The binder, a nanobody, covers a largely helical surface of a winged helix-turn-helix transcriptional regulator from Actinomadura. This surface combines exposed hydrophobic side chains near the N-terminus with an aspartate, a pair of threonines and accessible backbone groups.

Target sequence: MITTNRFSSSIWDDVEHAILRAAQRPSTCREIATVAGLTPDTVKTQIDVQARGGLIVQSVDGGVRYQLTVAGWKRLFALADTARPGQQAAA

Starting nanobody: QVQLVESGGGLVQAGGSLRLSCAASGFVFSVWRMEWYRQAPGKEREGLAEVSPSGHGTRYADSVKGRFTISRDNAKNTVYLQMNSLKPEDTAVYYCNVVILTSSDRIEPYWGQGTQVTVSA

A model of the two together, with the target as the first chain:
Amino acid sequence: MITTNRFSSSIWDDVEHAILRAAQRPSTCREIATVAGLTPDTVKTQIDVQARGGLIVQSVDGGVRYQLTVAGWKRLFALADTARPGQQAAA
Amino acid sequence: QVQLVESGGGLVQAGGSLRLSCAASGFVFSVWRMEWYRQAPGKEREGLAEVSPSGHGTRYADSVKGRFTISRDNAKNTVYLQMNSLKPEDTAVYYCNVVILTSSDRIEPYWGQGTQVTVSA
Repeated sequence: MITTNRFSSSIWDDVEHAILRAAQRPSTCREIATVAGLTPDTVKTQIDVQARGGLIVQSVDGGVRYQLTVAGWKRLFALADTARPGQQAAA
Repeated sequence: QVQLVESGGGLVQAGGSLRLSCAASGFVFSVWRMEWYRQAPGKEREGLAEVSPSGHGTRYADSVKGRFTISRDNAKNTVYLQMNSLKPEDTAVYYCNVVILTSSDRIEPYWGQGTQVTVSA
């Protein structure tokens, strides 16, 4: 457990942001992992969560590439503009 | 190897200004928020400011709001703390900090060595 103080923040929003940023162009799980500096297992797990949330879809062009939905783009811009925690700048 | 190196500390008169830098290496800098802390002798480390990965979101402790400004330059892998209207109470060792998810899937905090700021009356 990470010891929190008044400035402690969850790293998982940074992970979400990094994955959405990397998927701005259709990308494989491995490409996303390399760009974000994360393991492929972590990326796959987070992509599954984001896909259930409607933020990312798999490309149907026979590949295993992932790309943002409209909702994914909106989430990406909201994450890029907010300070954390306890402050919300974008909606 | 993750490394954070603070610089820019020194002796300054009350009312003066100082700009601290923290050079980062060994991780994908633009992914992670960065924070500044300070610790005066005999006191607990105090969080001062944070900046989002993009540099657009910032947050400050009440004790420094309006006087200190955090910023980052992702092209230079560097985070800054501009300190204005310094008071003797600001005397402390200043640290930058990051918490990342490592390539071994561990959540790890990293701290720099610190830079001393001394504000004389």

All structures and all changes in binding described here come from computation, not experiment. Residues are numbered sequentially along each chain, without an antibody numbering scheme.

At the start, the binder's CDR1 lies against target D14, V15, A18, A36 and L38, with its R33 forming a salt bridge to D14. CDR2 reaches target R6, F7 and A80, while CDR3 covers target I11, W12, L38, T39 and T42. Each variant carries one or more swaps in the binder and is compared with the template, the best design so far.

## Variant 1: E50D/L101D/I107V

The predicted effect of E50D/L101D/I107V is strongly negative. In the template, E50 rests on target F7, L101 on I11, W12, L38 and T42, and I107 on I11 and W12. The variant cannot be placed reliably. Burying an aspartate in a hydrophobic patch is a plausible cause, although the other two swaps also shorten contacting side chains.

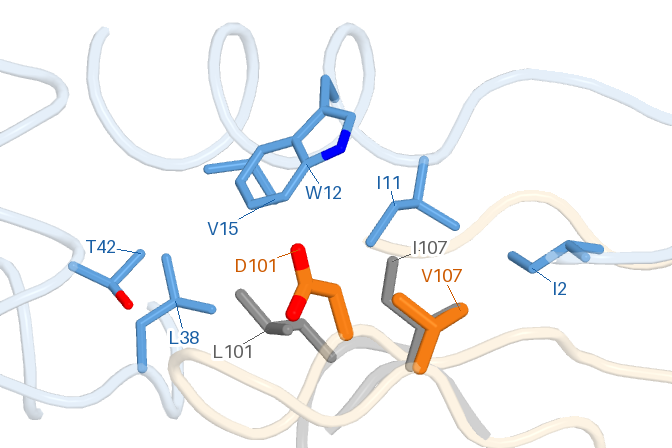
L101D and I107V near target I11, W12 and L38, overlaid on the template's pose, with old side chains gray, new ones orange and target residues blue. These views use one predicted model apiece and draw its polar contacts as dashes; the text goes by what most predictions agree on, which may be fewer bonds.

## Variant 2: V99N

V99N ranks far lower than the template. The valine, in CDR3, lies against target I11, and with asparagine no dependable binding mode emerges. A polar amide is probably a poor partner for this hydrocarbon surface.

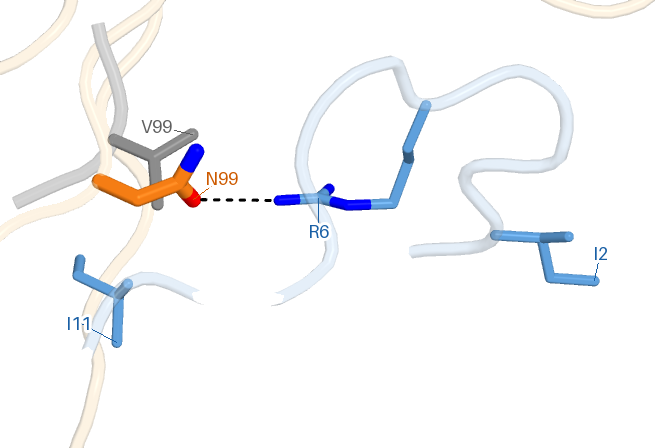
V99N with target I2, R6 and I11.

## Variant 3: S52N

With S52N, the modelled interaction gets much stronger. The CDR2 serine only grazes target A80, whereas asparagine hydrogen-bonds to the backbone of L79, A80 and T82. Its longer reach, with both donor and acceptor groups, seems to suit backbone exposed where a helix ends.

Elsewhere, binder R33 gains a hydrogen bond to the target's A83 backbone, E50 a salt bridge to target R84, and P53 a contact with target D14. This variant becomes the template.

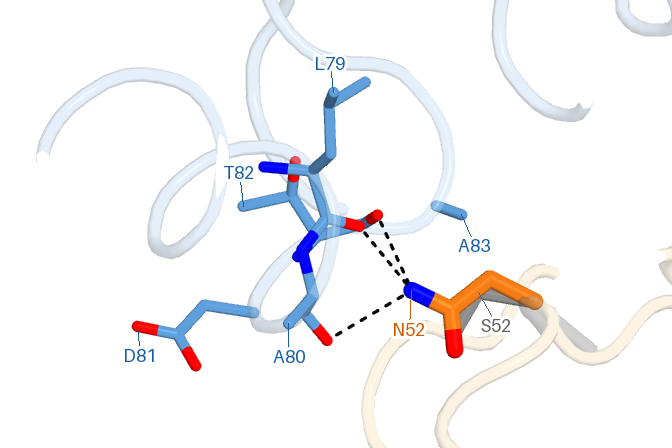
S52N beside the target segment from L79 to A83.

## Variant 4: S30E/E50I/L101W

S30E/E50I/L101W is computed to be highly unfavorable, and its position on the target is uncertain. Isoleucine cannot keep E50's salt bridge to target R84, and tryptophan may be too bulky for L101's place among target W12, L38 and T42. S30 has only marginal contact with target R21. The three effects cannot be separated.

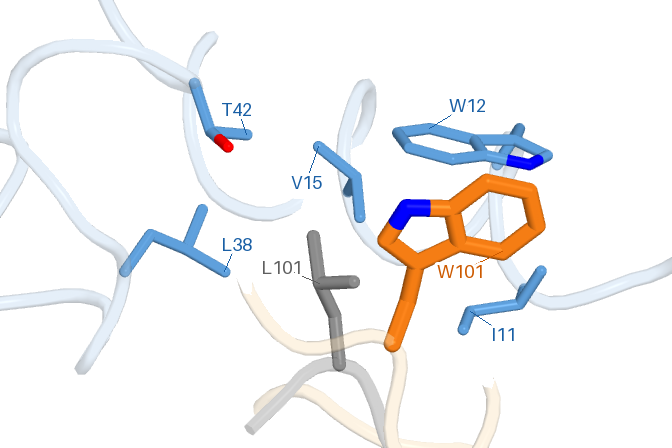
L101W among target I11, W12, L38 and T42, overlaid on the template's pose.

## Variant 5: V31Q

V31Q makes the modelled interaction much weaker. The CDR1 valine sits against two target alanines, A18 and A36, and the variant has no well-defined pose. Glutamine is likely too long and polar for this close, nonpolar fit.

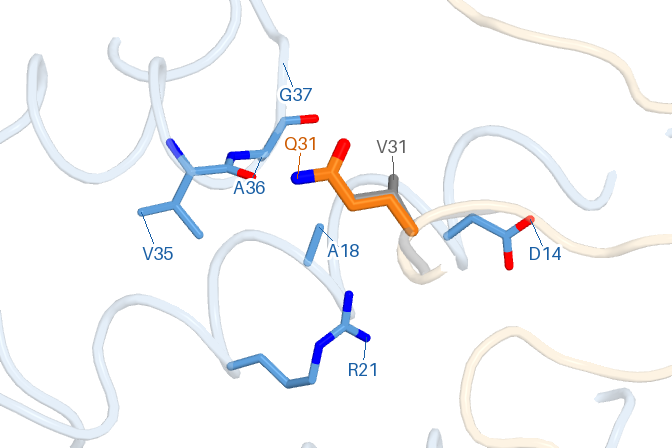
V31Q near target A18 and A36, overlaid on the template's pose.

## Variant 6: L48W

The predicted effect of L48W is essentially neutral. Leucine and tryptophan at this framework position both just brush target F7, so the extra bulk adds no substantial contact. The template is unchanged.

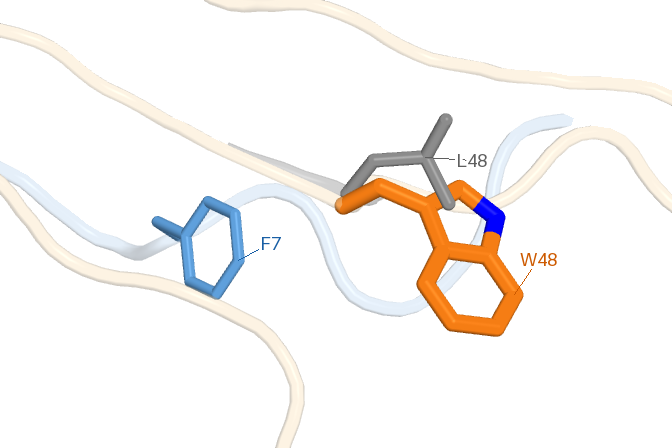
L48W with target F7.

## Variant 7: D105T

D105T ranks far lower. The CDR3 aspartate hydrogen-bonds to target T39 and T42, while threonine keeps no stable contact, perhaps because its short, branched side chain cannot reach them. Binder L101 and S104 gain contacts with target V15 and T42, respectively, but V31 loses target A36 and R33 loses its bond to the target's A83 backbone.

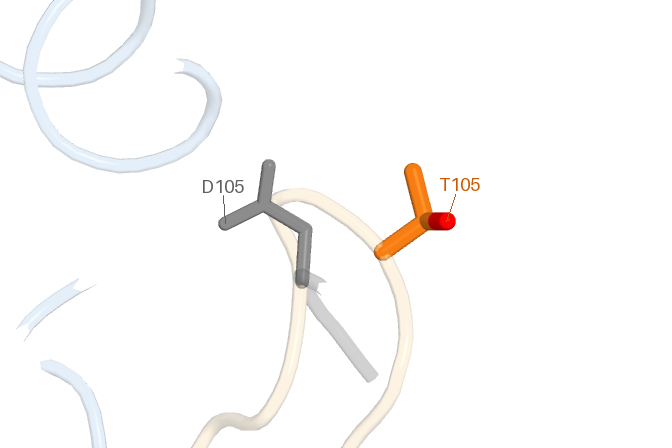
D105T, with the old binder overlaid on the new pose and no target residue close enough to draw.

## Variant 8: G47S/E50Q/D105R

For G47S/E50Q/D105R, the predicted effect is large and negative. Q50 still touches target F7 but lacks the salt bridge to R84. R105 only skims target D41, T42 and T45, giving up the aspartate's hydrogen bonds, and position 47 stays peripheral. Binder R33 again loses target A83. Any of these polar losses could contribute.

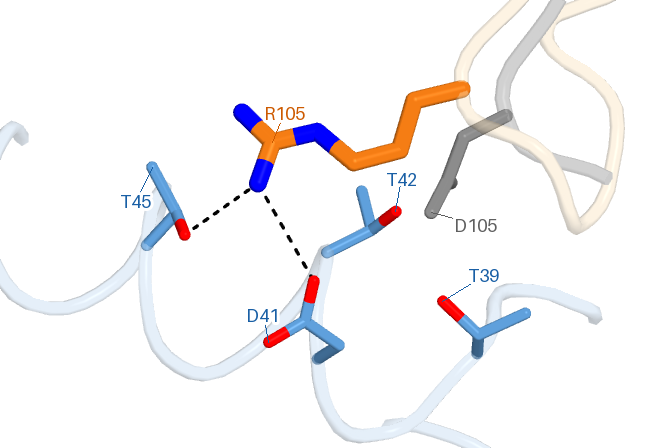
D105R with target T39, D41, T42 and T45.

## Variant 9: V28P/N52G/L101A

The modelled interaction gets far weaker with V28P/N52G/L101A, and no trustworthy complex results. Glycine removes the amide that bonds to the target's backbone, alanine removes most of the side chain covering target W12, L38 and T42, and proline may distort CDR1 where V28 meets target A36. No single swap can be blamed.

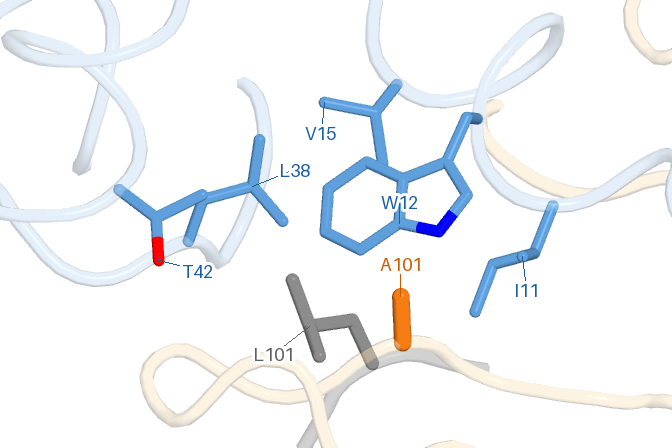
L101A facing target W12, L38 and T42, overlaid on the template's pose.

## Variant 10: P53Y

P53Y is computed to be strongly unfavorable. Proline contacts target D14 and H17, whereas tyrosine contacts H17, L79 and A80 and hydrogen-bonds to the A80 backbone. Binder S30 also gains a bond to target R21. However, binder R33 and R59 both lose their contacts with target A83, suggesting that the large ring fits only by disturbing its neighbors.

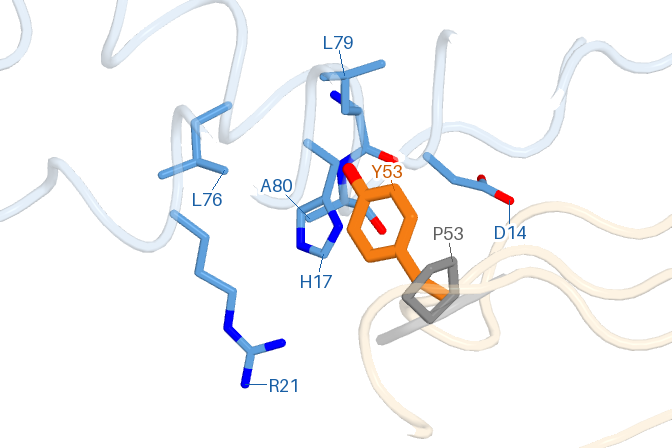
P53Y among target D14, H17, L79 and A80.

## Variant 11: V28I/N52S/E108R

V28I/N52S/E108R ranks lower than the template. Serine makes a hydrogen bond to target D81 in place of asparagine's bonds to L79, A80 and T82, and binder R33 loses its packing against target D14 and its bond to A83. Binder residue 28 shifts from target A36 to G37, while residue 108 makes no lasting contact either way. N52S is the likeliest cause, though it is not isolated here.

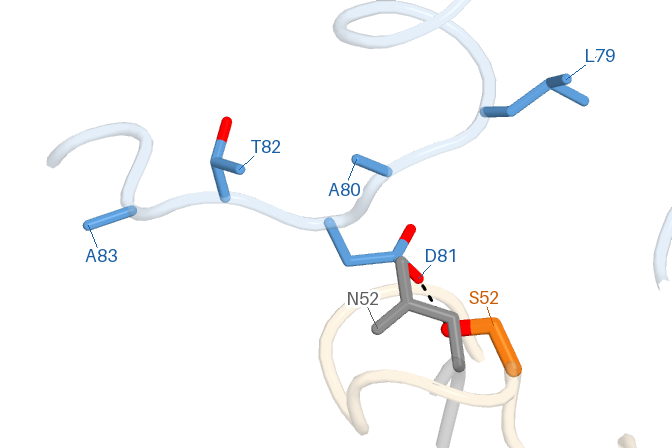
N52S beside target L79, A80, D81 and T82.

## Variant 12: S30A

S30A leaves the modelled interaction about the same, and the template stays. Serine hardly reaches target R21, while alanine hydrogen-bonds to it through the binder's backbone. The hydroxyl therefore appears dispensable.

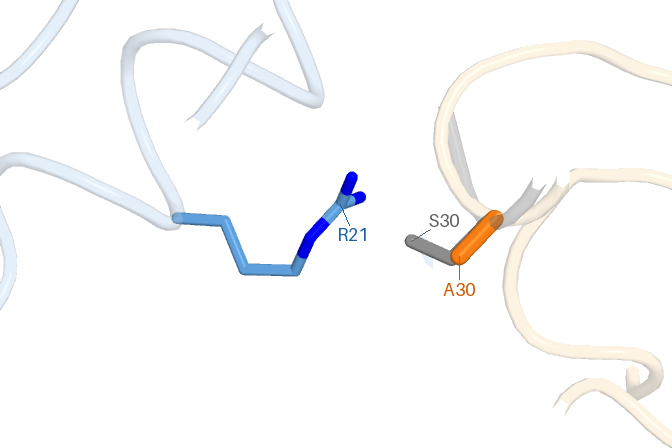
S30A with target R21.

## Variant 13: D105N

D105N ranks about level with the template and is not carried forward. Asparagine keeps the hydrogen bond to target T42 but not to T39, and binder L101 loses target L38. Set against D105T, this suggests that aspartate's shape and hydrogen-bonding reach matter more than its charge.

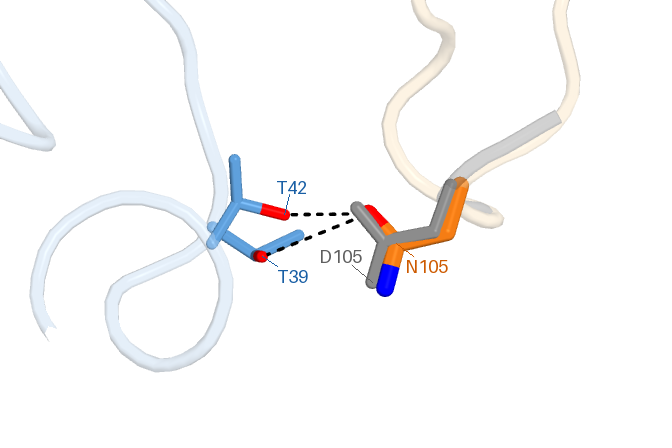
D105N with target T39 and T42.

## Variant 14: G47S/A49L/S54R

The predicted effect of G47S/A49L/S54R is sharply negative, leaving the binder without a reliable placement. S54 nestles against target A80 and hydrogen-bonds to its backbone, an arrangement that arginine may be too large to keep. Binder G47 and A49 have only glancing contact with the target near F7, but enlarging them could also disturb the framework.

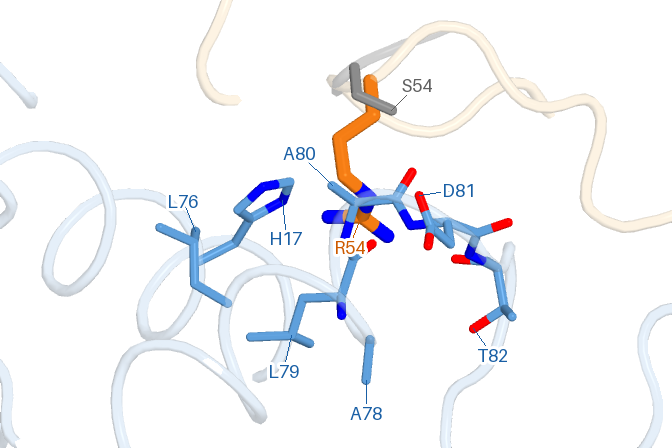
S54R near target L79, A80 and D81, overlaid on the template's pose.

## Variant 15: V31E

V31E is computed to be very unfavorable. As with glutamine, no credible pose replaces the one in which valine meets target A18 and A36. The neutral and charged replacements fare alike, which points to length and polarity more than to charge itself.

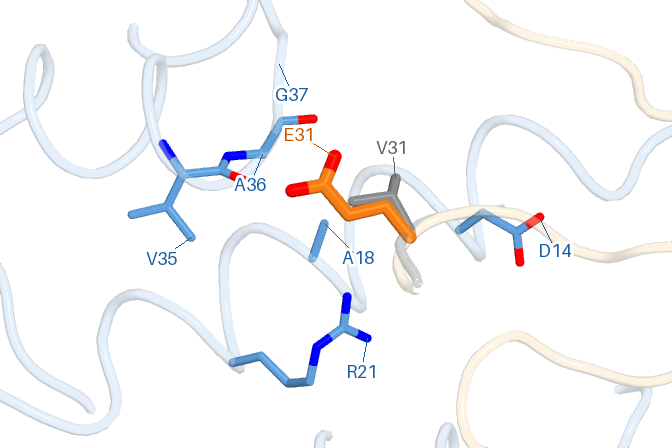
V31E near target A18 and A36, overlaid on the template's pose.

## Variant 16: L48D/A49I/L101I

With L48D/A49I/L101I, the modelled interaction gets stronger. I101 rests on target I11 and W12, where leucine contacted W12, L38 and T42. Binder positions 48 and 49 give up their faint contact with target F7, and P53 loses target H17. The branched isoleucine may fit its hydrophobic patch better, but the contacts do not clearly explain the gain, and no swap is isolated. All three enter the template.

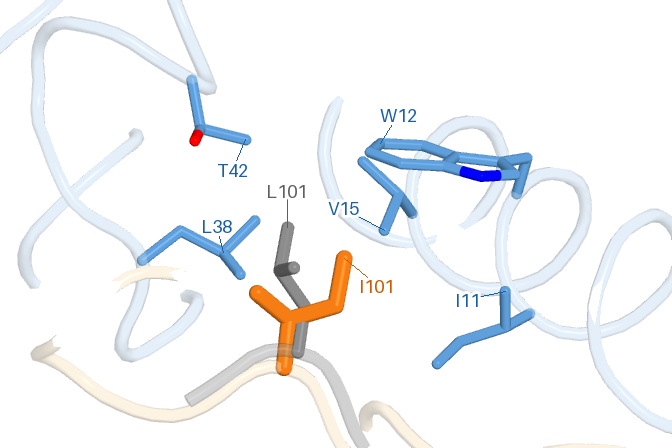
L101I among target I11, W12, L38 and T42.

## Variant 17: E50Q/N52S/S103A

E50Q/N52S/S103A ranks far below the new template, with an uncertain binding mode. The swaps remove both the charge that pairs with target R84 and the amide that bonds to the L79, A80 and T82 backbone. Binder S103, only lightly in contact with target T39, seems less likely to matter.

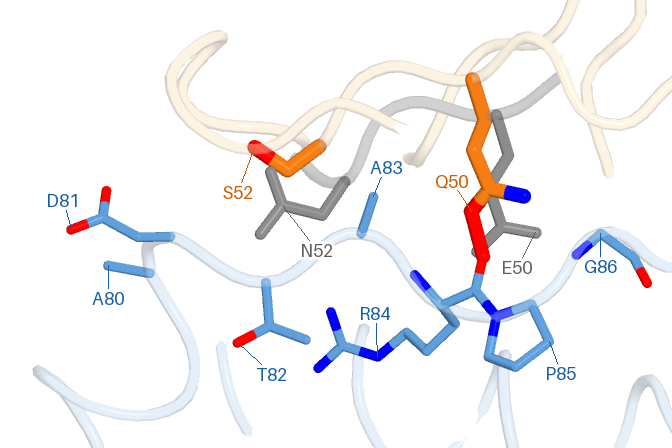
N52S and E50Q with the target segment from A80 to G86, including R84.

## Variant 18: N52S

N52S alone makes the modelled interaction much weaker, and the complex is no longer well defined. Serine is presumably too short to reproduce asparagine's hydrogen bonds to target L79, A80 and T82. This reversal mirrors variant 3 and shows that asparagine still matters in the updated template.

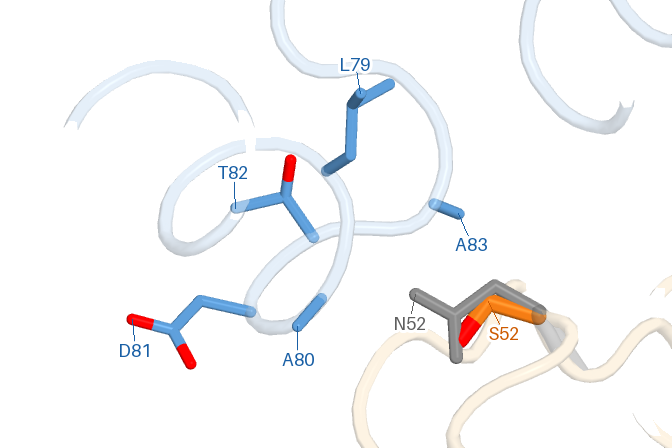
N52S beside the target segment from L79 to A83, overlaid on the template's pose.

## Variant 19: V28L/P53Y/I101L

V28L/P53Y/I101L has a strongly negative predicted effect and yields no convincing pose. In the template, V28 contacts target A36, P53 contacts D14, and I101 contacts I11 and W12. Leucine at 101 was accommodated in earlier templates, whereas P53Y was unfavorable on its own, so tyrosine is the leading suspect, though the others may contribute.

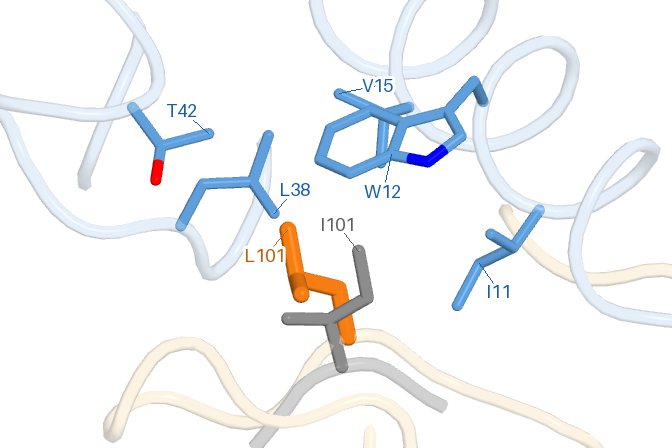
I101L among target I11, W12, L38 and T42.

## The resulting design

The best design is variant 16, which carries L48D/A49I/S52N/L101I relative to the start. It ranks far higher than the starting nanobody, and its interface is predicted with confidence.

Final sequence: QVQLVESGGGLVQAGGSLRLSCAASGFVFSVWRMEWYRQAPGKEREGDIEVNPSGHGTRYADSVKGRFTISRDNAKNTVYLQMNSLKPEDTAVYYCNVVIITSSDRIEPYWGQGTQVTVSA

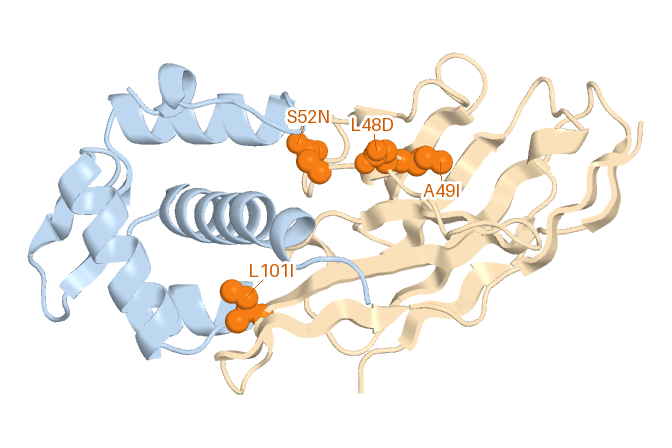
The whole final complex, with the target pale blue, the binder pale orange and side chains that differ from the start as orange spheres.

## What the target wants

The predictions favor a hydrophobic center flanked by well-placed polar groups. Binder V99, I101 and I107 cover target F7, I11 and W12, while V31 fits against target A18 and A36. Medium-sized aliphatic side chains suit these sites, with the clearest evidence at 31 and 99. Binder W32 and R33 hold the helix around target D14 throughout the successive templates, though neither is varied.

On one flank, the best-supported preference is asparagine at binder position 52, bonding to the target's backbone at L79, A80 and T82. Beside it, the predictions favor the compact P53 and, on evidence from combined swaps only, a small S54 and an acidic E50 opposite target R84. On the other flank, position 105 needs a group that reaches target T42, and either aspartate or asparagine serves. Position 48 tolerates varied side chains, and position 30 accepts alanine.

The swaps to avoid are polar residues at 31 or 99, a shorter side chain at 52, tyrosine at 53 and threonine at 105. Charged, very large or very small residues at 101 are also suspect, though they appear only in combinations. New contacts are not enough to improve predicted binding, particularly when they come at the expense of existing ones such as the bond from binder R33 to the target's A83 backbone.